# A helical minibinder on an ASCH domain

The starting design was an 82-residue helical minibinder set against an ASCH domain-containing protein from Bacillota.

Target sequence: MSPKQFFQQAQAEHVIPNTAELQSSFQFGVEADELAKLILTGKKTATTSQYVQGEDDLPGKKAYDVILDSQDQPVCIIQNDQVSVVNYLDVDEQHAFAEGEGDRTLASWRKAHDEFFTEECKSEGTTFDPATAKVALEKFHLVYPK

Starting binder sequence: MTSLFERNPLFRFLIRLSRRIIRDGFPSSRSYRKRRRIIIYYIFRLRRQQRRRGDDAESDRRLIRLARAFLAFIDRLARRAR

Structure prediction before any mutation:
């Protein structure tokens, strides 16, 4: 089943409005199956991305995304509740907990994202500076399956 | 590619992603960025494993080079889709 067909199935079941559009489909990360499971069990309700003003588009504040497993098959649909841009150093423990990964502490979250964003910037020929970096925070909830 | 790479999670991800791109293209910039993030994370994991194991240099270096070339490829495709 394609992501679009999966989204249309949720619309046919009246879980998502027929007028709604699918924003995108993706795997949440390397551990795609585990991350999808965290969403399905209610442990993961947030995510973080680096944000560069003028270069990055923000995701839709109420947008729908289809989440894929490690085989690129649809698993669930999420809807954003909030999208915000904050300073990286202003990310707090409530957000780290909502991401649902590891021990769900800010310390673990910070360590992992320092490492990941450093590597991401390196691949682009730039340097990650946590003191000036901004991030896009998305809060979302599971919509489908019900 | 050789049997050495066929079980590696990064290599399998790259093959699956290339098939999807050939079939469907990139449906949105968000899909492109999320998949790019996965490749970068795999590179990070390989480097971390190298440090922990005290360096199995050749096969891991070849995989990292392949993954970086693939990043350049998908970046080029994403620019054409604009």
């Amino acid at each position: 089943m394609s992501p679009k067909q999966f989204f249309q199935q949720a619309q046919a079941e009246h879980v998502i409005p027929n007028t709604a559009e699918l924003q995108s489909s993706f795997q949440f990360g390397v551990e795609a199956d585990e991350l999808a499971k965290l969403i399905l069990t209610g442990k993961k309700t947030a995510t973080t991305s680096q944000y560069v003003q003028g270069e990055d588009d923000l995701p839709g504040k109420k947008a729908y995304d289809v989440i894929l497993d490690s085989q690129d098959q649809p698993v669930c649909i999420i809807q954003n509740d909030q999208v915000s841009v904050v300073n990286y150093l202003d990310v707090d423990e409530q957000h780290a907990f909502a991401e649902g990964e590891g021990d769900r502490t800010l310390a673990s979250w910070r360590k992992a994202h320092d490492e990941f964003f450093t590597e991401e910037c390196k691949s682009e020929g730039t340097t990650f500076d946590p003191a000036t970096a901004k991030v896009a925070l998305e809060k979302f909830h599971l919509v489908y399956p019900k | 590619m050789t049997s050495l790479f066929e079980r590696n999670p990064l290599f399998r991800f790259l093959i699956r992603l290339s098939r999807r791109i050939i079939r469907d293209g990139f449906p949105s910039s968000r899909s492109y960025r999320k998949r790019r993030r996965i490749i970068i994370y795999y590179i990070f994991r390989l480097r971390r494993q190298q440090r922990r194991r005290g360096d199995d240099a050749e096969s891991d270096r070849r995989l990292i080079r392949l993954a970086r070339a693939f990043l350049a490829f998908i970046d080029r495709l994403a620019r054409r889709a604009r």

All structures and binding outcomes here are computed predictions, with no experimental measurements behind them.

The binder lay against the target mainly through helix 2. Near the beginning of that helix, Arg30 formed salt bridges with the target's Asp65 and Glu138, while Arg33 paired with target Asp56 and Arg35 with target Asp72. Farther along, the binder's Ile38, Tyr41 and Tyr42 gathered around target Val30, and its Ile40 and Phe44 rested on the target helix bearing Glu119. Each variant was made from the running best and compared with it.

## The charged beginning of helix 2

Variant R35K behaved as a compromised binder in the prediction. The binder's Arg35 had formed a salt bridge with target Asp72, and with lysine the complex could not be modelled reliably. Positive charge alone was apparently not enough, perhaps because lysine lacks arginine's reach and broad hydrogen-bonding tip.

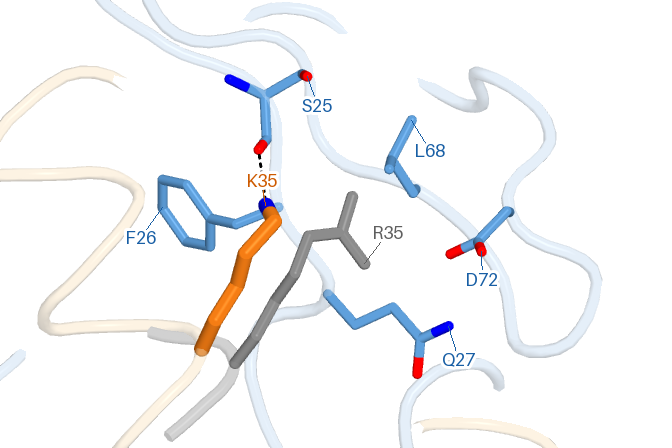
R35K near target Ser25, Phe26 and Asp72, with the old side chain gray, the new one orange and target residues blue. Each close-up shows one of several predicted models, with close polar atoms joined by dashes; only those that persist from model to model count as bonds in the text.

When the binder took on R33K, its predicted engagement with the target was greatly enhanced. Lys33 kept the salt bridge to target Asp56 but gave up arginine's hydrogen bond to the backbone of target Glu55, and the binder's Arg30 gained contact with target Pro59. The slimmer lysine may have let its neighbor settle, though these contacts hardly explain so large a gain. This variant became the running best.

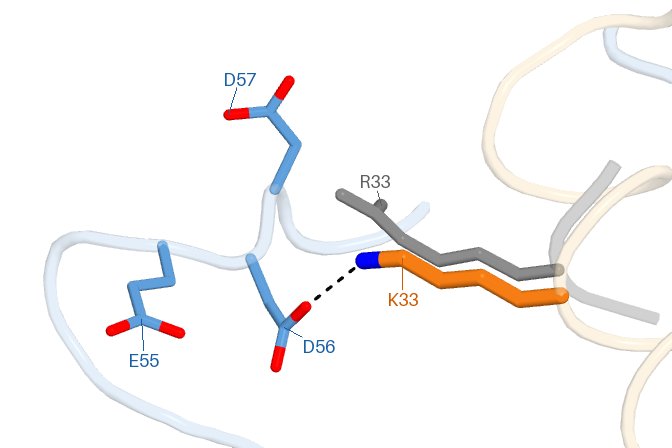
R33K beside target Glu55, Asp56 and Asp57.

## Along helix 2 and its supports

The predicted binding call for I40V+R45F was a loss. The binder's Val40 still touched target Phe116, Glu119 and Glu120 but no longer reached Ser123. Phe45 made no lasting contact where arginine had paired with target Glu31, and the binder's Ile38 slipped off target Gln27 and Val30. New polar contacts elsewhere evidently did not compensate, and either substitution could have been responsible.

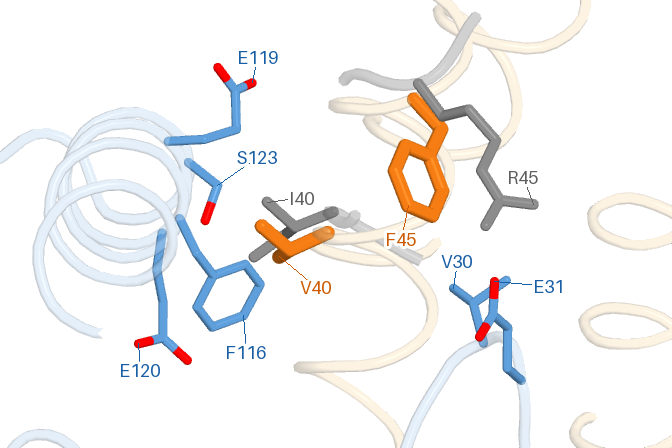
I40V+R45F with target Val30, Glu31, Phe116 and Ser123.

Swapped into the running best, R30Y+I38V severely impaired predicted binding, leaving no trustworthy placement. Besides its salt bridges, the binder's Arg30 had hydrogen-bonded to target Ser24 and lain against Phe26 and Pro59. Its Ile38 had covered target Gln27, Gly29 and Val30. Tyrosine removed the charge and valine shortened the nonpolar contact, but this variant could not separate the effects.

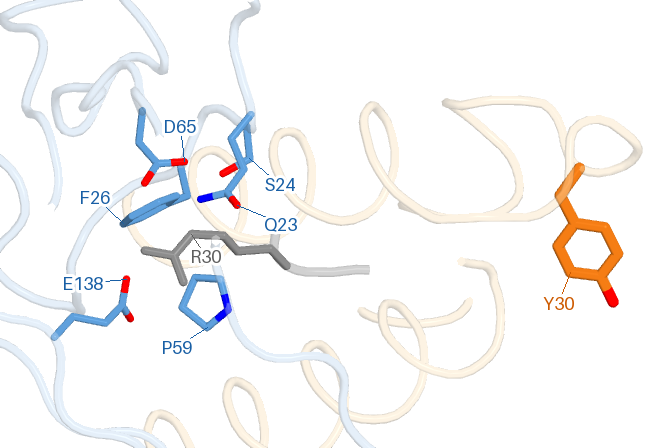
R30Y laid onto the earlier design's pose, among target Ser24, Asp65 and Glu138.

The computed verdict on R20F+I40F was sharply reduced binding, with no dependable pose. Arg20, on the binder's helix 1, had touched target Pro3 and hydrogen-bonded to the backbone of Asp72, a bond that a phenylalanine side chain cannot make. At binder position 40, a rigid ring may also have crowded the target helix where isoleucine had fitted.

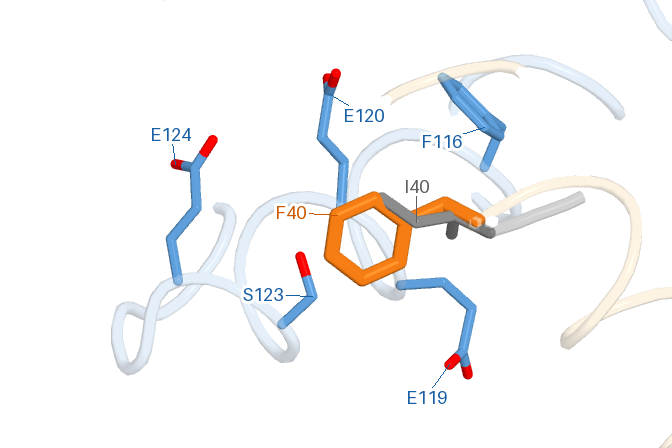
I40F laid onto the earlier design's pose, facing target Phe116, Glu119, Glu120 and Ser123.

The prediction suggested that R16H+S28G left affinity lower. On helix 1, His16 hydrogen-bonded to target Asp72, replacing arginine's bond and packing with target Gln71. In the binder's loop, Gly28 lost serine's faint contact with target Gln23 and Ser24, and Arg30 came away from target Pro59. A shorter side chain at 16 or a floppier loop could each have contributed.

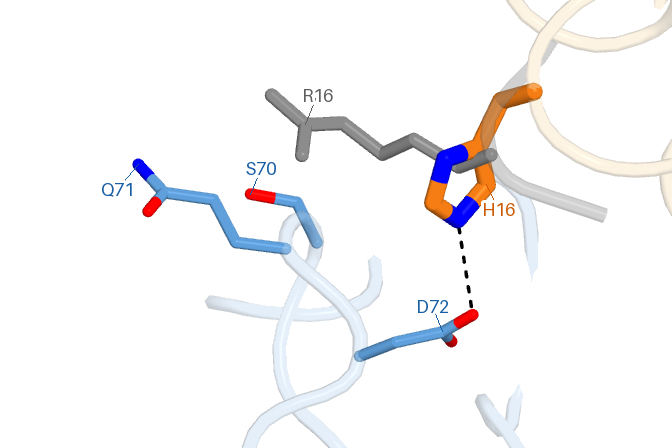
R16H near target Ser70, Gln71 and Asp72.

Variant K34S+R35V was modelled as a poorer binder. The binder's Ser34 stayed against target Phe26 and added a hydrogen bond to the Gln27 backbone. Val35, however, could not keep the salt bridge to target Asp72, and the binder's Arg30 lost its bond to target Ser24. Both substitutions also removed positive charge facing an acidic surface.

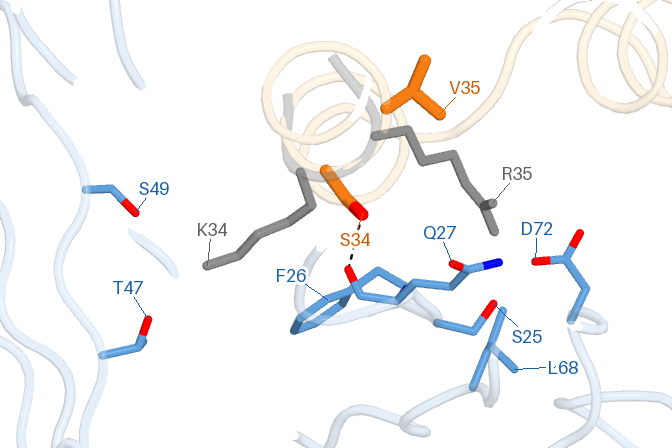
K34S+R35V beside target Phe26, Gln27 and Asp72.

With R35N+R48Y, the binder's expected engagement was impaired. Neither new side chain held a target contact, whereas Arg35 had paired with target Asp72 and Arg48 had grazed target Glu115. The binder's Ile38 also left target Val30, and its Phe44 left target Glu115. Every replacement of Arg35 had now accompanied a predicted loss, suggesting a preference for arginine, although only lysine was tested alone.

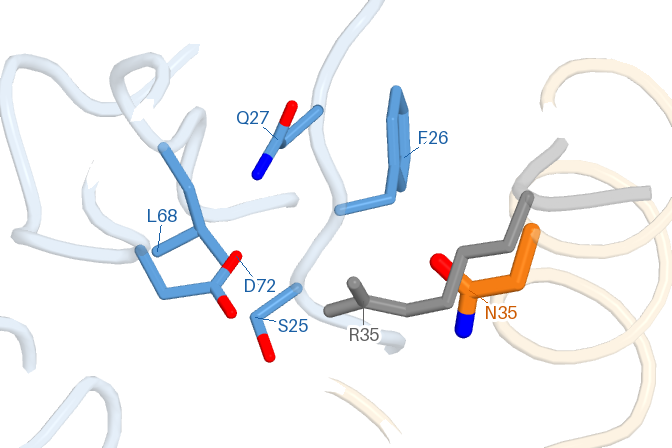
R35N near target Ser25, Phe26 and Asp72.

The predicted call for Y32R was a heavy loss, and the binder found no convincing position. Its Tyr32 had made no persistent contact with the target, so the interface contacts do not explain this. The ring may have supported the binder's own fold, or another arginine may have been unwelcome in an already positive stretch.

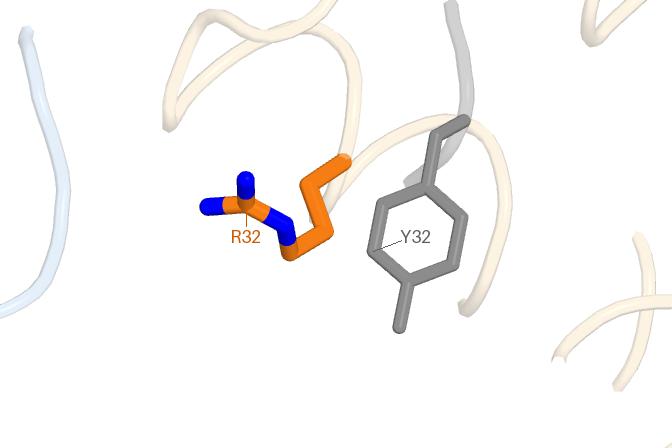
Y32R laid onto the earlier design's pose, with no target residue close enough to be drawn.

Introducing I38M+Y41K greatly weakened predicted binding and left the pose uncertain. The binder's Ile38 had sat on the target loop around Gly29 and Val30, while its Tyr41 spanned target Val30 and Phe116. A flexible methionine and a charged lysine plausibly made a poor cover for this nonpolar patch, though their individual effects were unresolved.

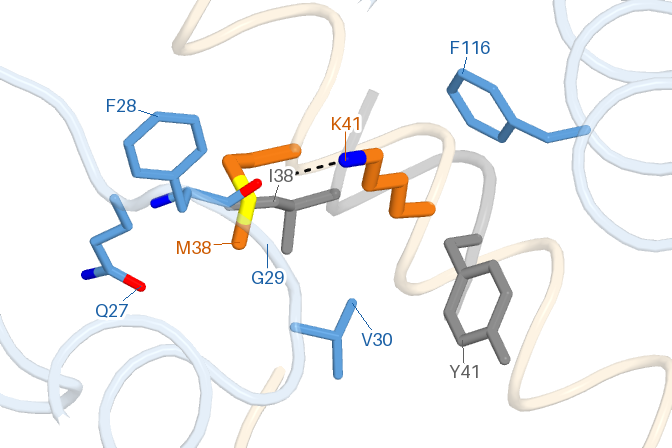
I38M+Y41K with target Gly29, Val30 and Phe116.

The computed verdict on R37A was essentially unchanged binding. The binder's Ala37 touched target Phe116 as arginine had, suggesting that the part of the side chain nearest the backbone sufficed. Binder Arg30 lost contact with target Pro59, and binder Ile40 with target Phe116, at no evident cost. The running best retained Arg37.

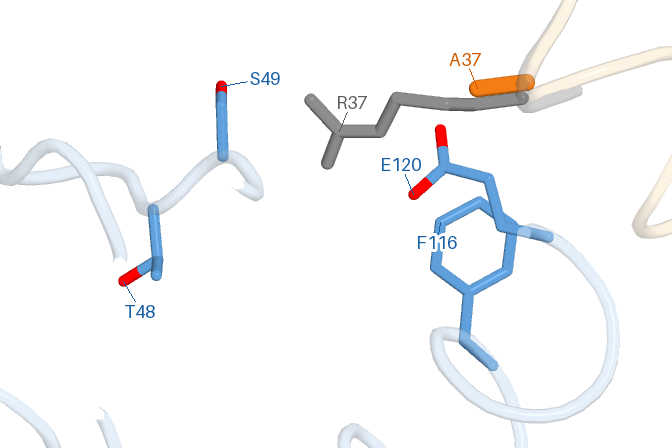
R37A near target Thr48, Phe116 and Glu120.

R20F+R36H appeared to leave predicted affinity much lower, without a reliable complex. The binder's Arg36 had hydrogen-bonded to target Ser123 and paired with Glu124, a role ill suited to the shorter, usually neutral histidine. Phe20 again removed the side chain that bonded to the target's Asp72 backbone. Its presence in both this variant and R20F+I40F made it suspect, but it was never tested alone.

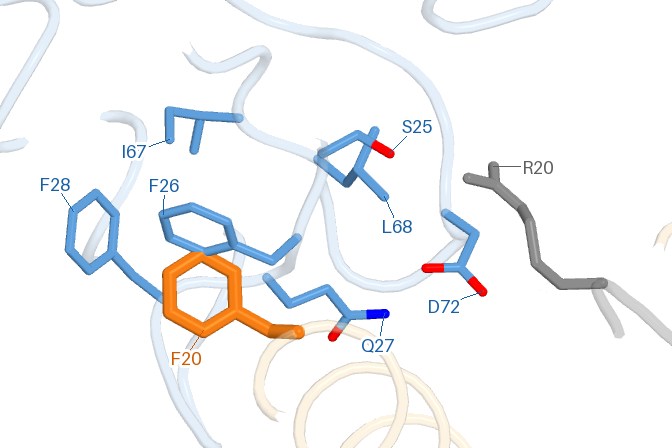
R20F laid onto the earlier design's pose, near target Phe26, Leu68 and Asp72.

Variant R30Y behaved as a badly compromised binder in the model, with no credible placement. This substitution was therefore damaging even without I38V. Tyrosine can pack and hydrogen-bond, but it cannot replace the salt bridges from the binder's Arg30 to target Asp65 and Glu138, which probably anchored this end of the helix.

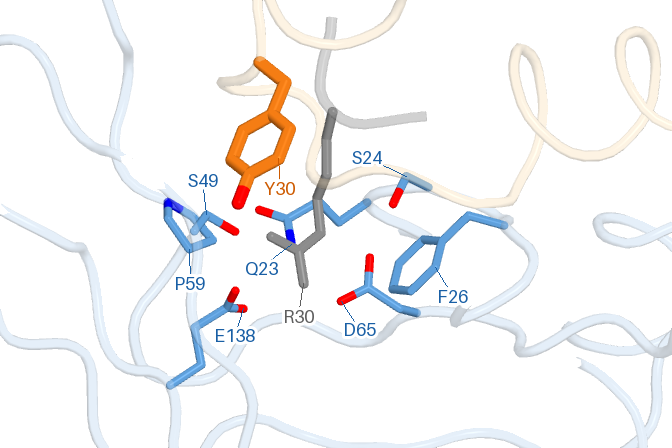
R30Y laid onto the earlier design's pose, near target Phe26, Pro59, Asp65 and Glu138.

When the binder took on S28N+R45F, its predicted engagement fell steeply and its position became uncertain. Its Ser28 had only brushed target Gln23 and Ser24, while its Arg45 had paired with target Glu31. Asparagine might have disturbed the loop, or the bulky ring might have fitted poorly near target Val30. Neither substitution was isolated.

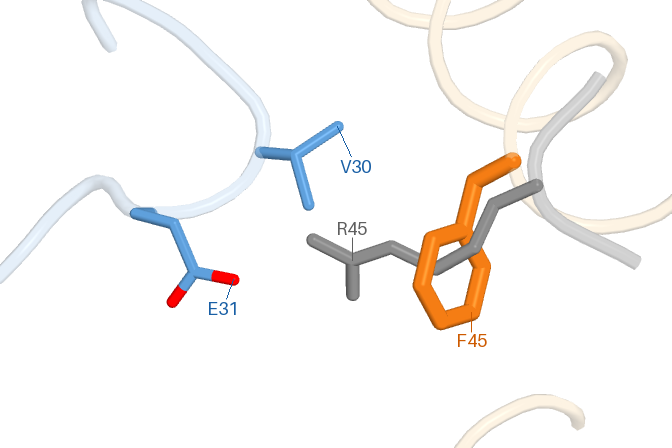
R45F laid onto the earlier design's pose, beside target Val30 and Glu31.

## Both ends of the binding helix

The predicted call for S29R+F44L was a gain. The binder's Arg29 reached the backbone of target Glu55 with a hydrogen bond, where serine had made no regular contact. Leu44 kept phenylalanine's contacts with target Glu115 and Glu119 and added Phe116, perhaps because it nestled closer to the target helix. The binder's Ile43 and Arg68 also engaged target Glu119, although Arg68 approached the like-charged target Lys122 and binder Arg30 and Ile40 lost some packing. The pair shared the credit and entered the running best.

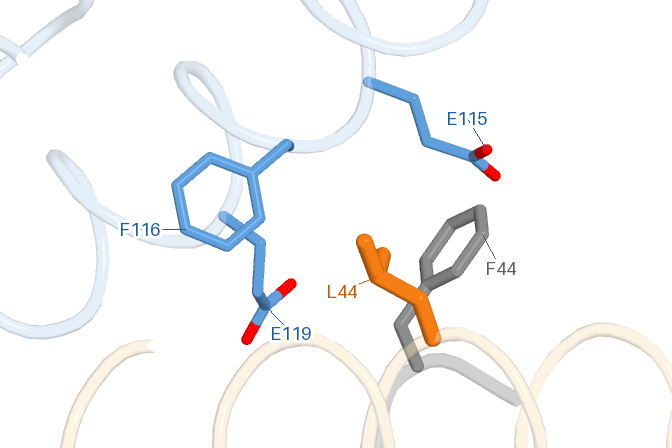
F44L against target Glu115, Phe116 and Glu119.

Swapped into the running best, R45V+L71I boosted predicted binding. The binder's Val45 gave up arginine's contacts with target Val30 and Glu31, so that salt bridge was dispensable in this setting. On helix 3, Ile71 rested against target Ser123, which leucine had only skimmed. Binder Arg20 gained packing on target Asp72 and Arg30 regained target Pro59, while binder Arg47 drew near the positive target Lys122. A slight reseating may explain the gain, and both substitutions were carried forward.

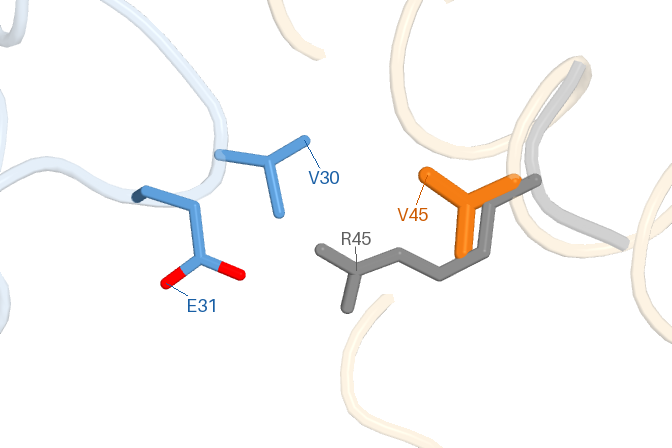
R45V beside target Val30 and Glu31.

The computed verdict on R30Y in this updated binder was greatly reduced binding, again without a dependable pose. The binder's Arg30 had still been bonded to target Ser24, Asp65 and Glu138. The changes elsewhere had apparently not relieved the need for that charged anchor.

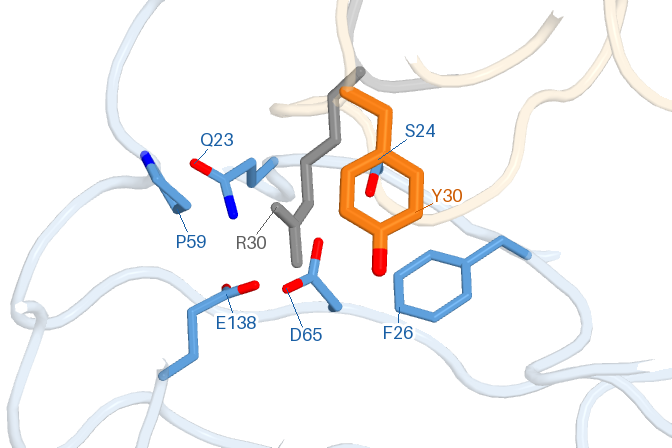
R30Y laid onto the earlier design's pose, among target Gln23, Ser24, Asp65 and Glu138.

## The middle of helix 2

The model indicated that Y41I left affinity lower. The binder's Ile41 kept tyrosine's contact with target Phe116 and added Val30, and new polar contacts appeared elsewhere. However, binder Arg36 lost its hydrogen bonds to target Ser123, and binder Arg20 its packing on target Asp72. The broad aromatic ring may have seated the helix better than a branched side chain could, despite isoleucine's extra contact.

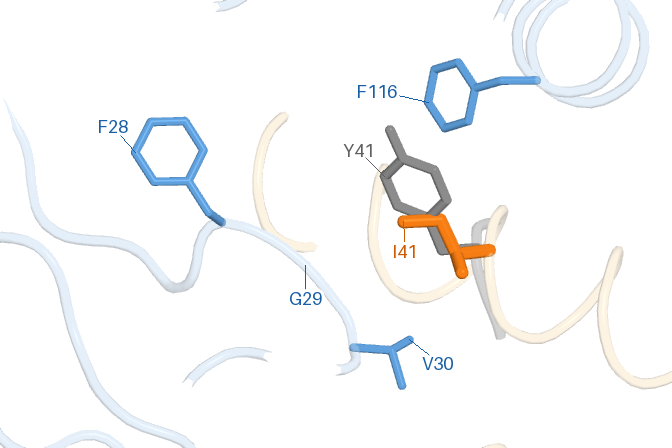
Y41I with target Gly29, Val30 and Phe116.

Variant K34S+I40V was predicted to be a weaker binder. The binder's Ser34 again stayed on target Phe26 and bonded to the Gln27 backbone, while Val40 touched the same target residues as isoleucine had. The clearest losses fell on binder Arg30, which left target Gln23, Ser24 and Pro59 while gaining Phe26. The smaller side chains may have shifted that anchor, but their effects could not be separated.

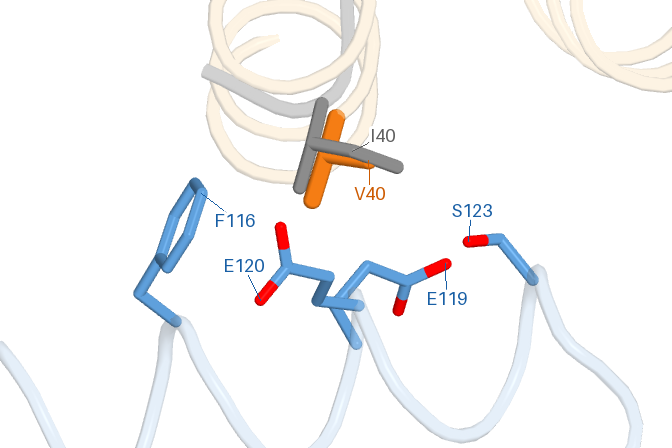
I40V facing target Phe116, Glu119, Glu120 and Ser123.

## The assembled interface

The best design overall carried S29R+R33K+F44L+R45V+L71I. It was predicted to bind far better than the starting design, with a confidently modelled interface.

Final binder sequence: MTSLFERNPLFRFLIRLSRRIIRDGFPSRRSYKKRRRIIIYYILVLRRQQRRRGDDAESDRRLIRLARAFIAFIDRLARRAR

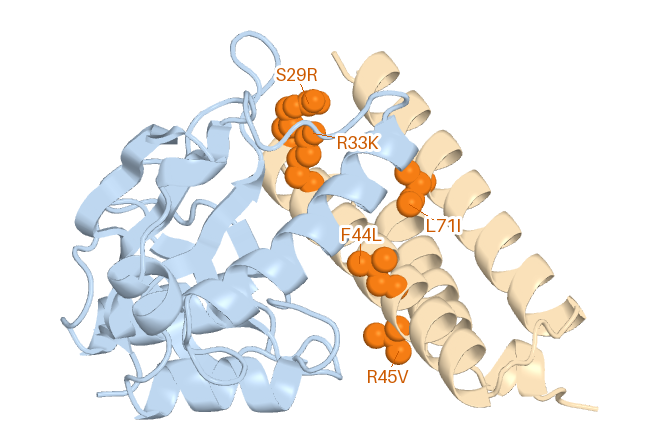
The whole final complex, with the target pale blue, the binder pale orange and side chains that differ from the start as orange spheres.

The predictions favored a binder that meets this target's acidic groups with well-placed positive side chains. The clearest preferences were arginine at binder position 30, against target Asp65 and Glu138, and lysine at 33, against target Asp56. Arg20 near target Asp72 and Arg36 near target Ser123 and Glu124 also looked worth keeping, on less direct evidence. So did Arg35, although its salt bridge was not among the final contacts.

For packing, the predictions favored an aromatic residue at binder position 41 over target Phe116, supported by Ile38 on the target's Gly29 loop and Ile40 and Leu44 along its helix. Arg29, Leu44, Val45 and Ile71 were each favored only as part of a pair, and position 37 tolerated alanine.

The changes to avoid were tyrosine at 30, lysine at 35, isoleucine at 41 and arginine in place of Tyr32. Phenylalanine at 20, 40 or 45, serine at 34 and valine at 40 appeared only in combinations with weaker predicted binding, so they warrant caution.